# A helical minibinder against a cyanobacterial DUF4031 protein

The binder covered a patch where exposed loops of the target, a DUF4031 domain-containing protein from Cyanophyceae, met the faces of neighbouring helices. This surface offered hydrophobic side chains and accessible backbone groups, with arginines near its rim. Everything said here about structure and binding came from computational prediction rather than measurement.

Target sequence: MAICVDFLVLQYPKSKQVARCGNLWCHLFEDAGDVEALHEFAIAIGLKKKYFQSHRFLPHYDLTPTLRARALKAGAIEKSSAEIVRKARLENRNA

Starting binder, 88 residues: GEEEEEEIREIAREARRSMERAFERMTLDELEEFRENFRRWLREHGAGAAEEAEDEEDALERRVYQRLLSPEMYDKLEERVRRRKEQQ

The predicted pose of the binder on its target:
């Protein structure tokens, strides 16, 4: 029901495409799994759909600190992704 | 200008809060990995070795990183790791 951002973590990216300025990343995700709403939001804040990560348990985009701030100004809320991933794993076991 | 500088400070402040919350949720192993990545970042970027930015967003992001990933922040991370090891 909401577009969310989680917490920035310093990682050395494995993809050269995302290593332009630095190595702090968080996730942009939709907390109910509405991937279309996620895509619309991401495009509105300047992301391209090709940056989408179709992760099985957490479909998301990766955000830099500047993009994270932009997402918050555009209405995203801060929320940990850990609970969503845990729920998705449990639901996958039942499938 | 002055409004751009304030924007950078605001972004860095929000990013610092985010990193501190991430630290609270990390295991010791994750904190140590973060510390090693931070040390690497400081070696590569902390000696004033500014790289040319490709556009305005890259330049703004680089300035945010410079404010956020400071030796002071590194010292705080080291202290957190030290405290965690003492609690074991």
């Amino acid at each position: 029901m909401a577009i969310c951002v989680d917490f920035l973590v310093l990682q050395y990216p494995k993809s050269k495409q995302v290593a332009r300025c630095g190595n702090l990343w968080c996730h942009l995700f939709e907390d109910a799994g509405d991937v279309e709403a996620l895509h619309e939001f991401a495009i509105a804040i300047g992301l391209k759909k090709k940056y989408f990560q179709s992760h099985r348990f957490l479909p998301h985009y990766d955000l830099t600190p500047t993009l994270r701030a932009r997402a918050l100004k555009a209405g995203a809320i801060e929320k940990s992704s850990a609970e969503i991933v845990r729920k998705a794993r449990l639901e996958n076991r039942n499938a | 200008g002055e409004e751009e500088e304030e924007e950078i400070r605001e972004i860095a402040r929000e990013a610092r809060r985010s990193m501190e919350r991430a630290f609270e949720r990390m295991t010791l192993d994750e904190l140590e990995e973060f510390r090693e990545n931070f040390r690497r970042w400081l070696r590569e970027h902390g000696a004033g070795a500014a790289e040319e930015a490709e556009d305005e967003e890259d330049a703004l992001e680089r300035r945010v990183y410079q404010r956020l990933l400071s030796p002071e922040m590194y010292d705080k991370l080291e202290e957190r790791v030290r405290r965690r090891k003492e609690q074991q």

Initially, binder helix 1 ran past target Phe7 and Leu8, helix 2 lay against target Val9, Leu10 and Tyr12, and helix 3 covered target Arg20 to Leu24 and Thr64 to Thr66. Each trial made substitutions in the best binder so far, the working design, and was compared with it.

## Helix 3 and the surrounding rim

Trial 1 changed glutamate 57 to arginine, at a helix 3 position with no regular target contact. The predicted verdict was neutral, so the substitution was not kept. The arginine found no partner either, which probably explained why reversing the charge mattered so little.

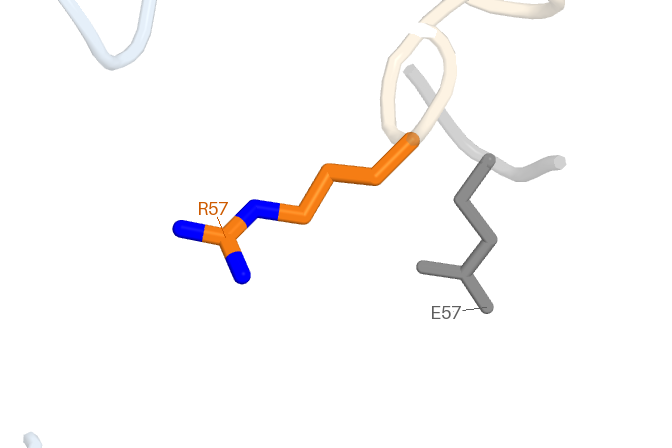
Glutamate 57 to arginine, with the old binder laid onto the new pose; close-ups show old side chains in gray, new ones in orange and target residues in blue, though none is near enough here. These views use one predicted model apiece and draw its polar contacts as dashes; only those that persist from model to model count as bonds in the text.

Trial 2 combined phenylalanine 34 to glutamine, histidine 45 to leucine and tyrosine 65 to glutamine. The phenylalanine had rested on target Val9 and Leu10, while the histidine lay off the interface. The tyrosine had touched target Gly22, Leu24 and Pro65 and hydrogen-bonded to the backbone of Asn23 and Leu24. The set outperformed the working design in the prediction and was carried forward. Binder Gln34 gave up target Val9 but added a hydrogen bond to the Leu10 backbone. Binder Gln65 reproduced the tyrosine's contacts, and Leu45 made none. Amides suit exposed loop backbone, a plausible reason for the gain, though no single substitution could be credited.

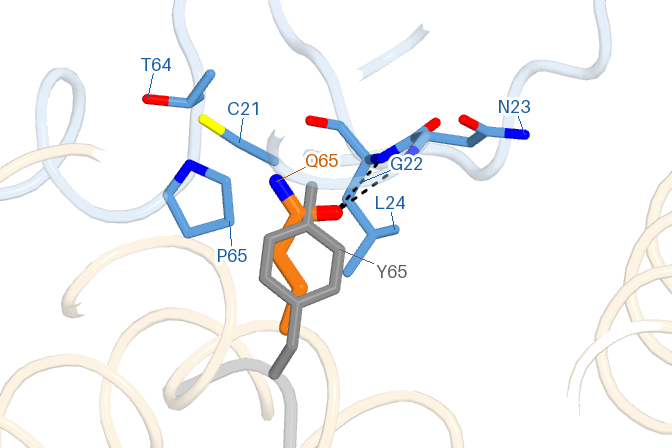
Tyrosine 65 to glutamine, beside target Cys21 to Leu24, Thr64 and Pro65.

Trial 3 changed glutamate 51 to isoleucine, glutamate 54 to arginine and leucine 60 to methionine. In the loop before helix 3, binder Glu51 had grazed target Arg20 and Glu54 had formed a salt bridge with it; binder Leu60 had only brushed target Thr66. The model indicated no real change in binding, and the set was dropped. The isoleucine settled against target Arg20 and Cys21, while the other new residues made no lasting contact. New packing may have offset the lost salt bridge.

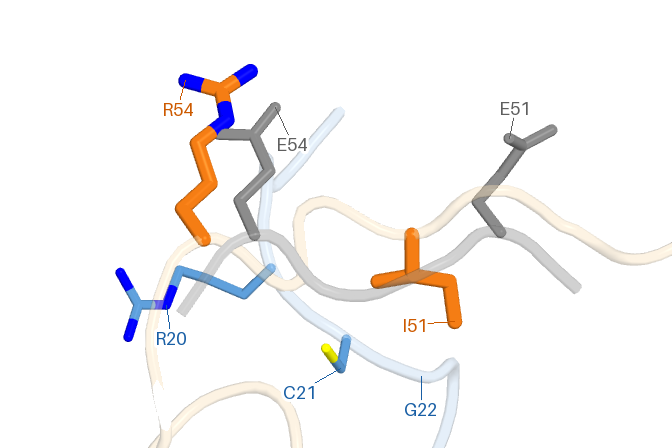
Glutamate 51 to isoleucine and glutamate 54 to arginine, near target Arg20, Cys21 and Gly22.

Trial 4 paired arginine 40 to glutamine, in helix 2, with leucine 69 to phenylalanine, just beyond helix 3. The arginine had leaned on target Tyr12, and the leucine on target Leu10 and Leu24. Relative to the working design, this made an equivalent predicted binder, which was not adopted. Both replacements kept the same partners, suggesting some latitude in side-chain shape. Elsewhere, binder Arg17 gained a salt bridge to target Glu78, and binder Asp58 lost its bridge to target Arg20.

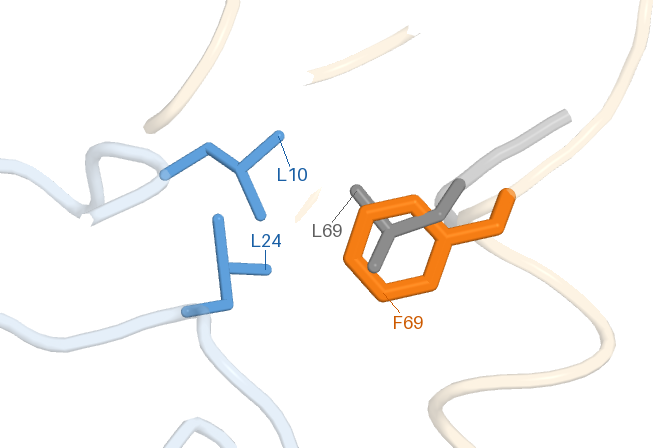
Leucine 69 to phenylalanine, beside target Leu10 and Leu24.

## Helix 1 and its neighbours

Trial 5 made arginine 25 to leucine and glutamate 33 to glutamine. The arginine, at the end of helix 1, had lain on target Phe7 and hydrogen-bonded to Ser80; the glutamate, in helix 2, had no steady partner. Predicted binding improved, and both were retained. The leucine kept the Phe7 contact without the hydrogen bond, and the glutamine stayed clear of the target. A nonpolar neighbour may have suited the aromatic ring better, although removing the glutamate's charge could also have contributed.

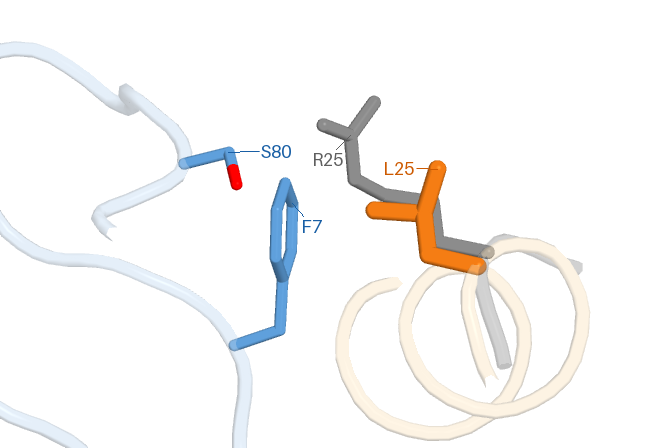
Arginine 25 to leucine, with target Phe7 and Ser80.

Trial 6 changed methionine 26 to phenylalanine, just after helix 1, and leucine 68 to histidine, in helix 3. The methionine had touched target Val9, and the leucine target Leu24 and Pro65. The computed verdict was a large loss, and the pair was discarded. The variant could not be placed reliably, so its contacts were unknown. A rigid ring may have crowded Val9, or the polar histidine may have suited its hydrophobic neighbours poorly.

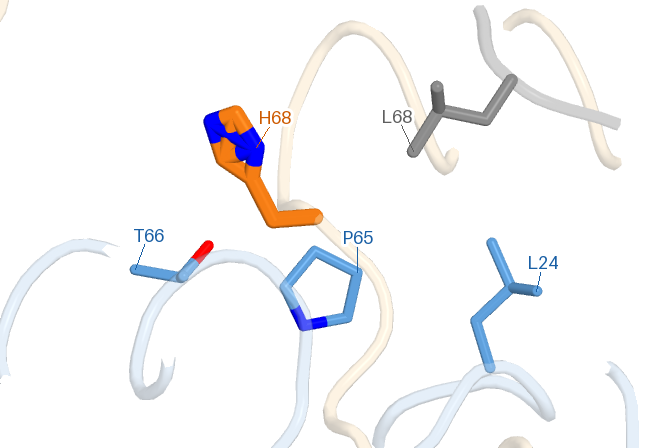
Leucine 68 to histidine, laid onto the earlier design's pose near target Leu24, Pro65 and Thr66.

Trial 7 altered helix 1 with isoleucine 11 to arginine, glutamate 14 to lysine and serine 18 to isoleucine. Binder Ile11 had packed against target Pro65, Thr66 and Ala69. Binder Glu14 had paired with target Arg68 and touched Leu72, close to the like-charged Glu78. Binder Ser18 had nestled against target Leu8, hydrogen-bonding to its backbone. The set underperformed the working design by a wide predicted margin and was rejected. No trustworthy arrangement emerged. Charge on a nonpolar patch, a lysine facing Arg68 and the missing hydroxyl were all possible causes.

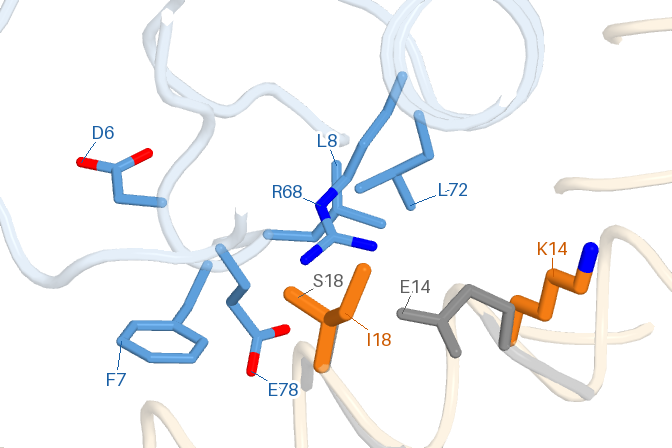
Serine 18 to isoleucine and glutamate 14 to lysine, laid onto the earlier design's pose near target Phe7, Leu8, Arg68, Leu72 and Glu78.

Trial 8 tried alanine 22 to serine with leucine 25 to isoleucine. The alanine had lightly touched target Phe7, Leu8 and Val9, and the leucine had rested on Phe7. The prediction was a much worse binder, and neither was kept. With the binding mode uncertain, contacts offered no explanation. A hydroxyl beside nonpolar residues, or branching nearer the helix backbone, might have disturbed a close fit.

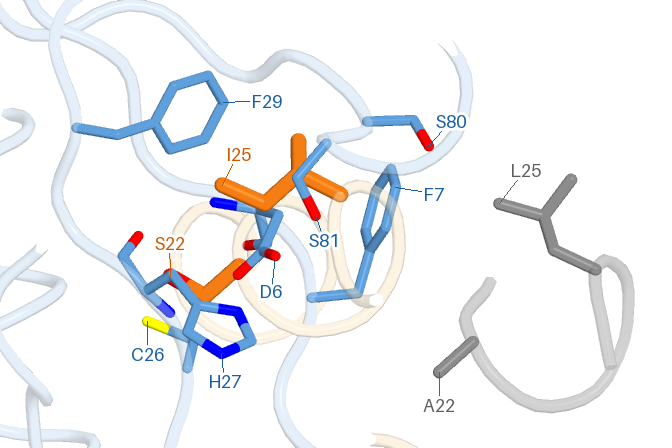
Alanine 22 to serine and leucine 25 to isoleucine, laid onto the earlier design's pose near target Asp6, Phe7, Phe29 and Ser80.

Trial 9 changed only serine 18 to leucine, at the hydrogen bond to the backbone of target Leu8. Relative to the working design, this made a far poorer predicted binder, so the serine stayed. Again there was no dependable pose. Leucine is bulkier and cannot hydrogen-bond through its side chain, so the site probably needed something small and polar. The same problem could have affected the isoleucine in trial 7.

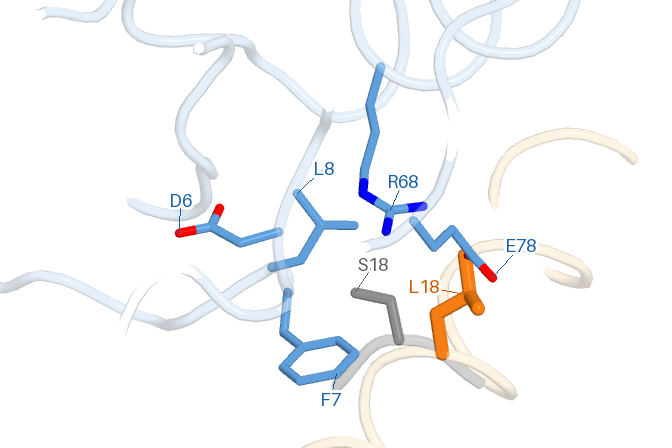
Serine 18 to leucine, near target Asp6, Phe7, Leu8, Arg68 and Glu78.

## Helix 2 and the contacts around target Thr66

Trial 10 combined isoleucine 11 to phenylalanine with glutamine 34 to tyrosine. The isoleucine had met target Pro65, Thr66 and Ala69, and the glutamine had touched target Leu10 and bonded to its backbone. Modelled binding fell sharply, and the pair was dropped. The phenylalanine lost Pro65, whereas the tyrosine kept the hydrogen bond and added Val9. Binder Asn37 lost its own bond to the Leu10 backbone, although binder Leu45 and Arg62 reached target Pro13 and Arg20, respectively. The rings may have displaced neighbours, but the contacts hardly explained so large a fall.

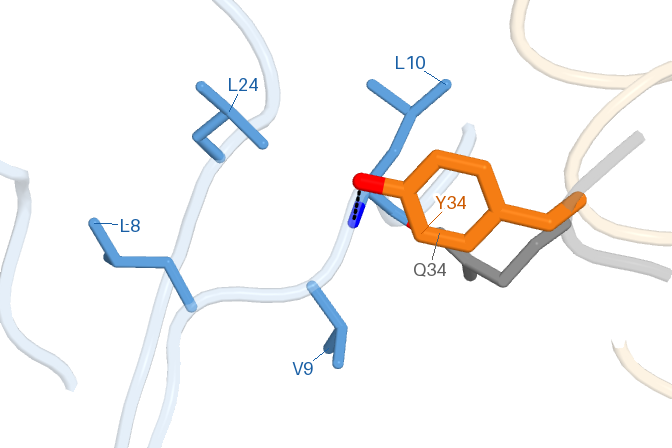
Glutamine 34 to tyrosine, beside target Leu8, Val9, Leu10 and Leu24.

Trial 11 made tryptophan 41 to methionine and glutamate 61 to threonine. The tryptophan, in helix 2, had touched target Asn23. The glutamate, in helix 3, had contacted target Cys21 and hydrogen-bonded to Thr64 and Thr66. The predicted verdict was a tie, leaving the working design in place. The methionine reached target Leu10 and Tyr12 as well as Asn23. The threonine still touched target Thr64 and bonded to the Thr66 side chain, while binder Leu68 lost target Pro65. Broader packing perhaps compensated for reduced hydrogen bonding.

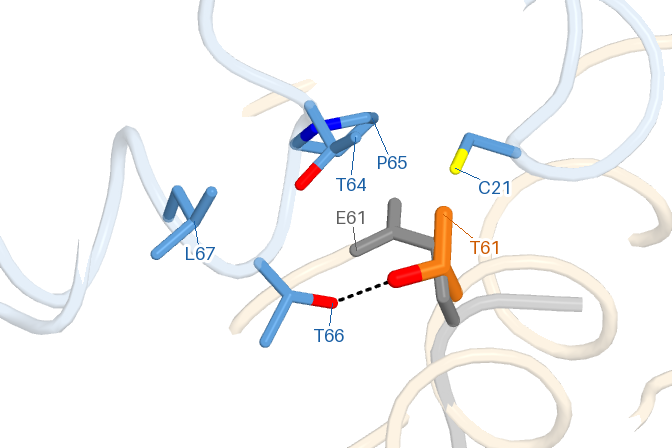
Glutamate 61 to threonine, with target Cys21 and Thr64 to Leu67.

Trial 12 changed glutamate 44 to leucine, in helix 2, where the glutamate had hydrogen-bonded to target Tyr12. This outperformed the working design in the model and was adopted. The leucine packed against target Pro13, as binder Arg40 and Trp41 now did too. Trp41 also bonded to the backbone of target Gln11, while binder Ile11 lost target Pro65. A nonpolar side chain probably suited the proline ring and helped helix 2 settle against this loop.

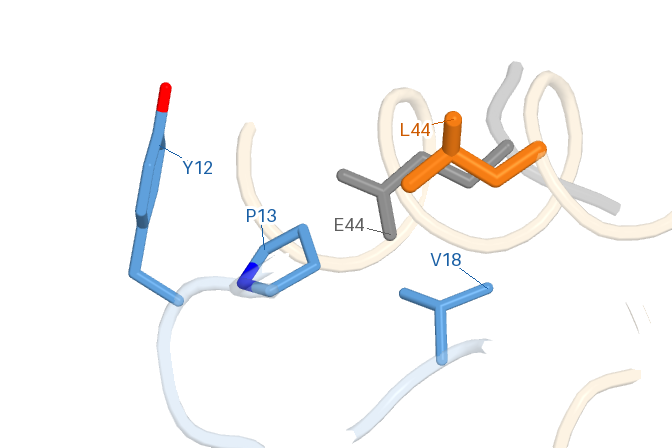
Glutamate 44 to leucine, near target Tyr12, Pro13 and Val18.

Trial 13 paired isoleucine 11 to leucine with glutamine 34 to leucine. The isoleucine had been touching target Thr66 and Ala69, and the glutamine held the backbone of target Leu10. The result was a worse predicted binder, which was set aside. Binder Leu11 lost Ala69, and binder Leu34 touched Leu10 without a hydrogen bond. Binder Met26 and Leu68 also slipped off target Val9 and Pro65, respectively. Either substitution might have loosened the fit.

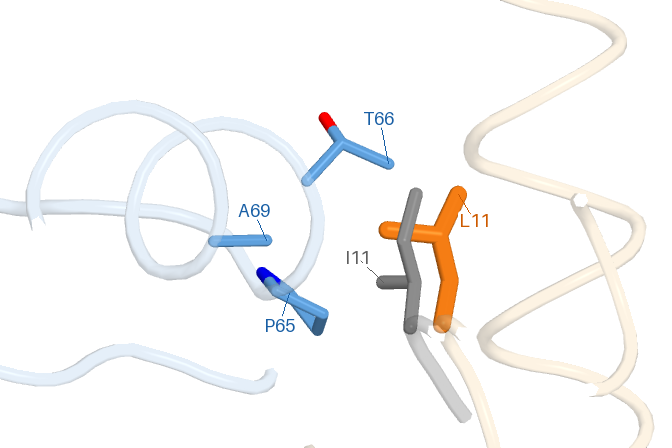
Isoleucine 11 to leucine, beside target Pro65, Thr66 and Ala69.

## Along the target's loops

Trial 14 introduced serine 18 to asparagine, alanine 49 to tyrosine and valine 64 to isoleucine. The serine had bonded to the backbone of target Leu8, the alanine sat in a loop without target contacts, and the valine had touched target Thr66. Relative to the working design, these made a poorer predicted binder and were not kept. The asparagine preserved the backbone bond, touched target Phe7 and Arg68, and bonded to Glu78. The tyrosine found no partner, and the isoleucine only skimmed target Pro65 and Thr66. Binder Ile11 lost Thr66, and binder Trp41 its bond to target Gln11. Extra bulk may have shifted the helices, though the preserved bond might explain why this variant fared better than those with nonpolar residues at 18.

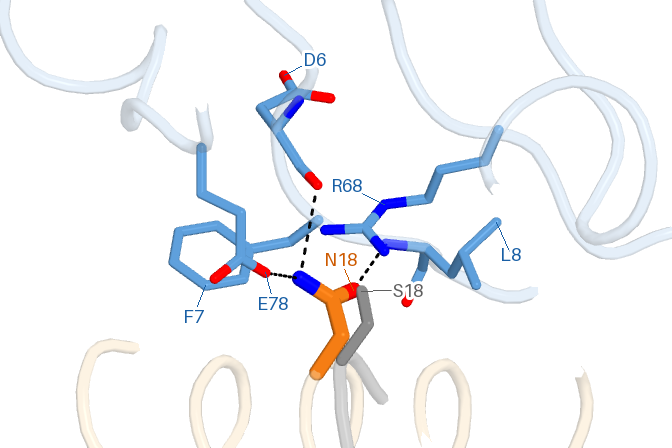
Serine 18 to asparagine, with target Asp6, Phe7, Leu8, Arg68 and Glu78.

Trial 15 changed alanine 15 to glycine and leucine 68 to lysine. The alanine, in helix 1, had grazed target Leu8 and Pro65, and the leucine had covered target Leu24 and Pro65. Expected binding was greatly reduced, and the pair was rejected. No convincing complex was obtained. Glycine may have weakened the helix, or, as suspected in trial 6, position 68 may have needed to stay hydrophobic; neither trial isolated it.

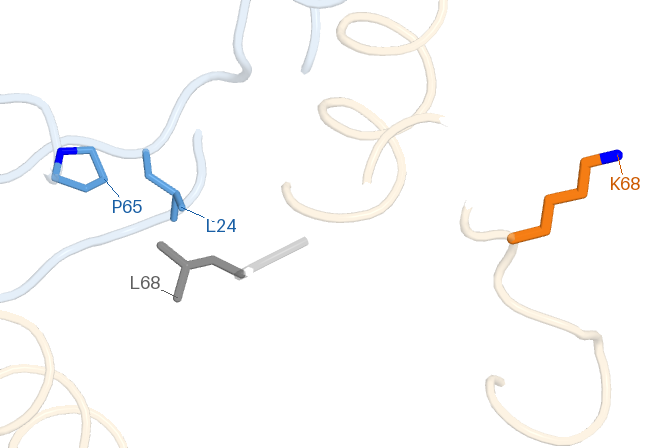
Leucine 68 to lysine, laid onto the earlier design's pose beside target Leu24 and Pro65.

Trial 16 tested arginine 40 to valine. The arginine had lain against target Tyr12 and Pro13, hydrogen-bonding to the tyrosine. The computed verdict was neutral, and the arginine remained. Valine still touched both residues without that bond, although binder Trp41 lost its contacts with target Leu10 and Gln11. Together with the glutamine in trial 4, this suggested that packing mattered more here than charge.

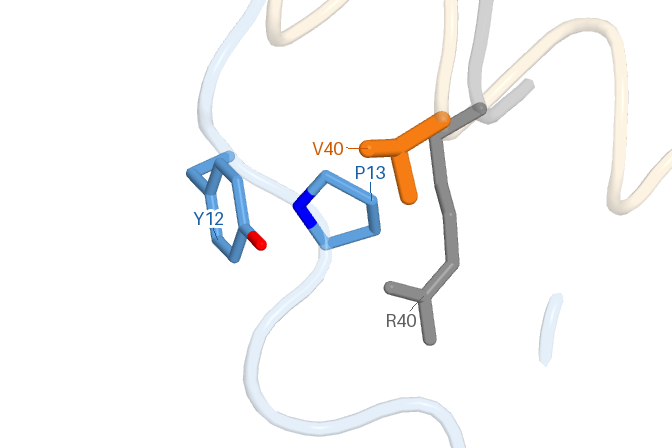
Arginine 40 to valine, beside target Tyr12 and Pro13.

Trial 17 made glutamine 65 to phenylalanine. The glutamine had sat among target Cys21, Gly22, Leu24 and Pro65, bonding to the backbone of Asn23 and Leu24. The variant underperformed the working design heavily in the prediction and was discarded. The binder shifted, and the phenylalanine touched only target Leu10. Since the original tyrosine had made the same backbone bonds as glutamine, the missing polar tip was a likelier cause than the ring.

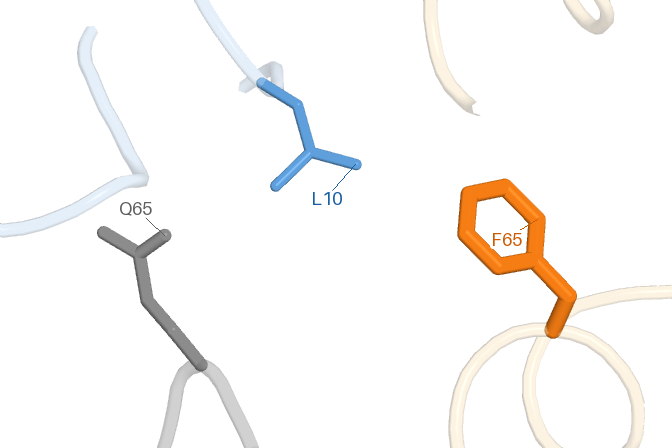
Glutamine 65 to phenylalanine, with the old binder laid onto the new pose near target Leu10.

Trial 18 changed glutamine 34 to lysine, where the amide had lain against target Leu10 and bonded to its backbone. The model gave a worse binder, so the glutamine stayed. Lysine kept that bond and added target Val9, but binder Asp58, Leu60 and Gln65 lost contacts with target Arg20, Thr66 and Leu24, respectively. Hydrogen bonding alone was apparently insufficient; the longer, charged side chain may have nudged the binder enough to loosen helix 3.

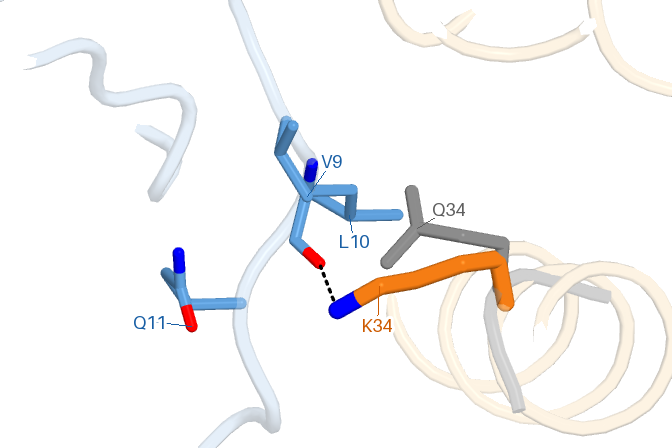
Glutamine 34 to lysine, beside target Val9, Leu10 and Gln11.

## The whole interface

The best design came from trial 12 and carried arginine 25 to leucine, glutamate 33 to glutamine, phenylalanine 34 to glutamine, glutamate 44 to leucine, histidine 45 to leucine and tyrosine 65 to glutamine. It was predicted to bind far better than the starting design, with a confidently modelled interface.

Final sequence: GEEEEEEIREIAREARRSMERAFELMTLDELEQQRENFRRWLRLLGAGAAEEAEDEEDALERRVQQRLLSPEMYDKLEERVRRRKEQQ

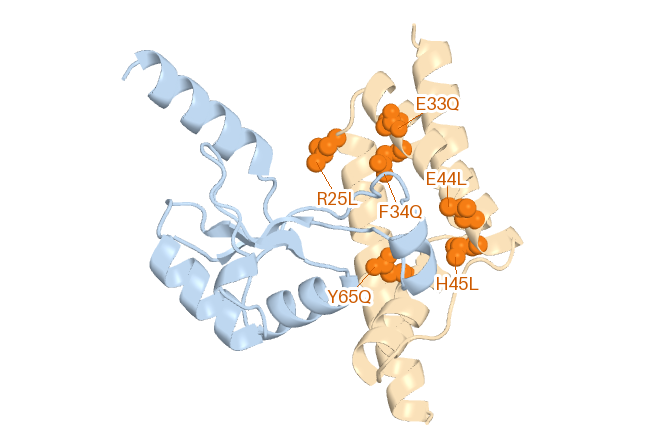
The final complex, with the target in pale blue, the binder in pale orange and side chains that differ from the start as orange spheres.

The predictions favored a binder that met the target's loop backbone with well-fitted polar side chains: a small serine at 18 for target Leu8, a neutral glutamine at 34 for target Leu10, and a hydrogen-bonding residue such as glutamine at 65 for target Asn23 and Leu24. Around these they favored nonpolar packing, most clearly binder Leu44 on target Pro13. Evidence from combined substitutions also supported binder Leu25 on target Phe7, Ile11 on target Thr66 and Ala69, and Leu68 on target Leu24 and Pro65. Binder positions 40 and 57 were tolerant. The changes to avoid, by these predictions, were nonpolar bulk at 18, lysine at 34, loss of the polar tip at 65 and, less certainly, polar or charged residues at 11 and 68.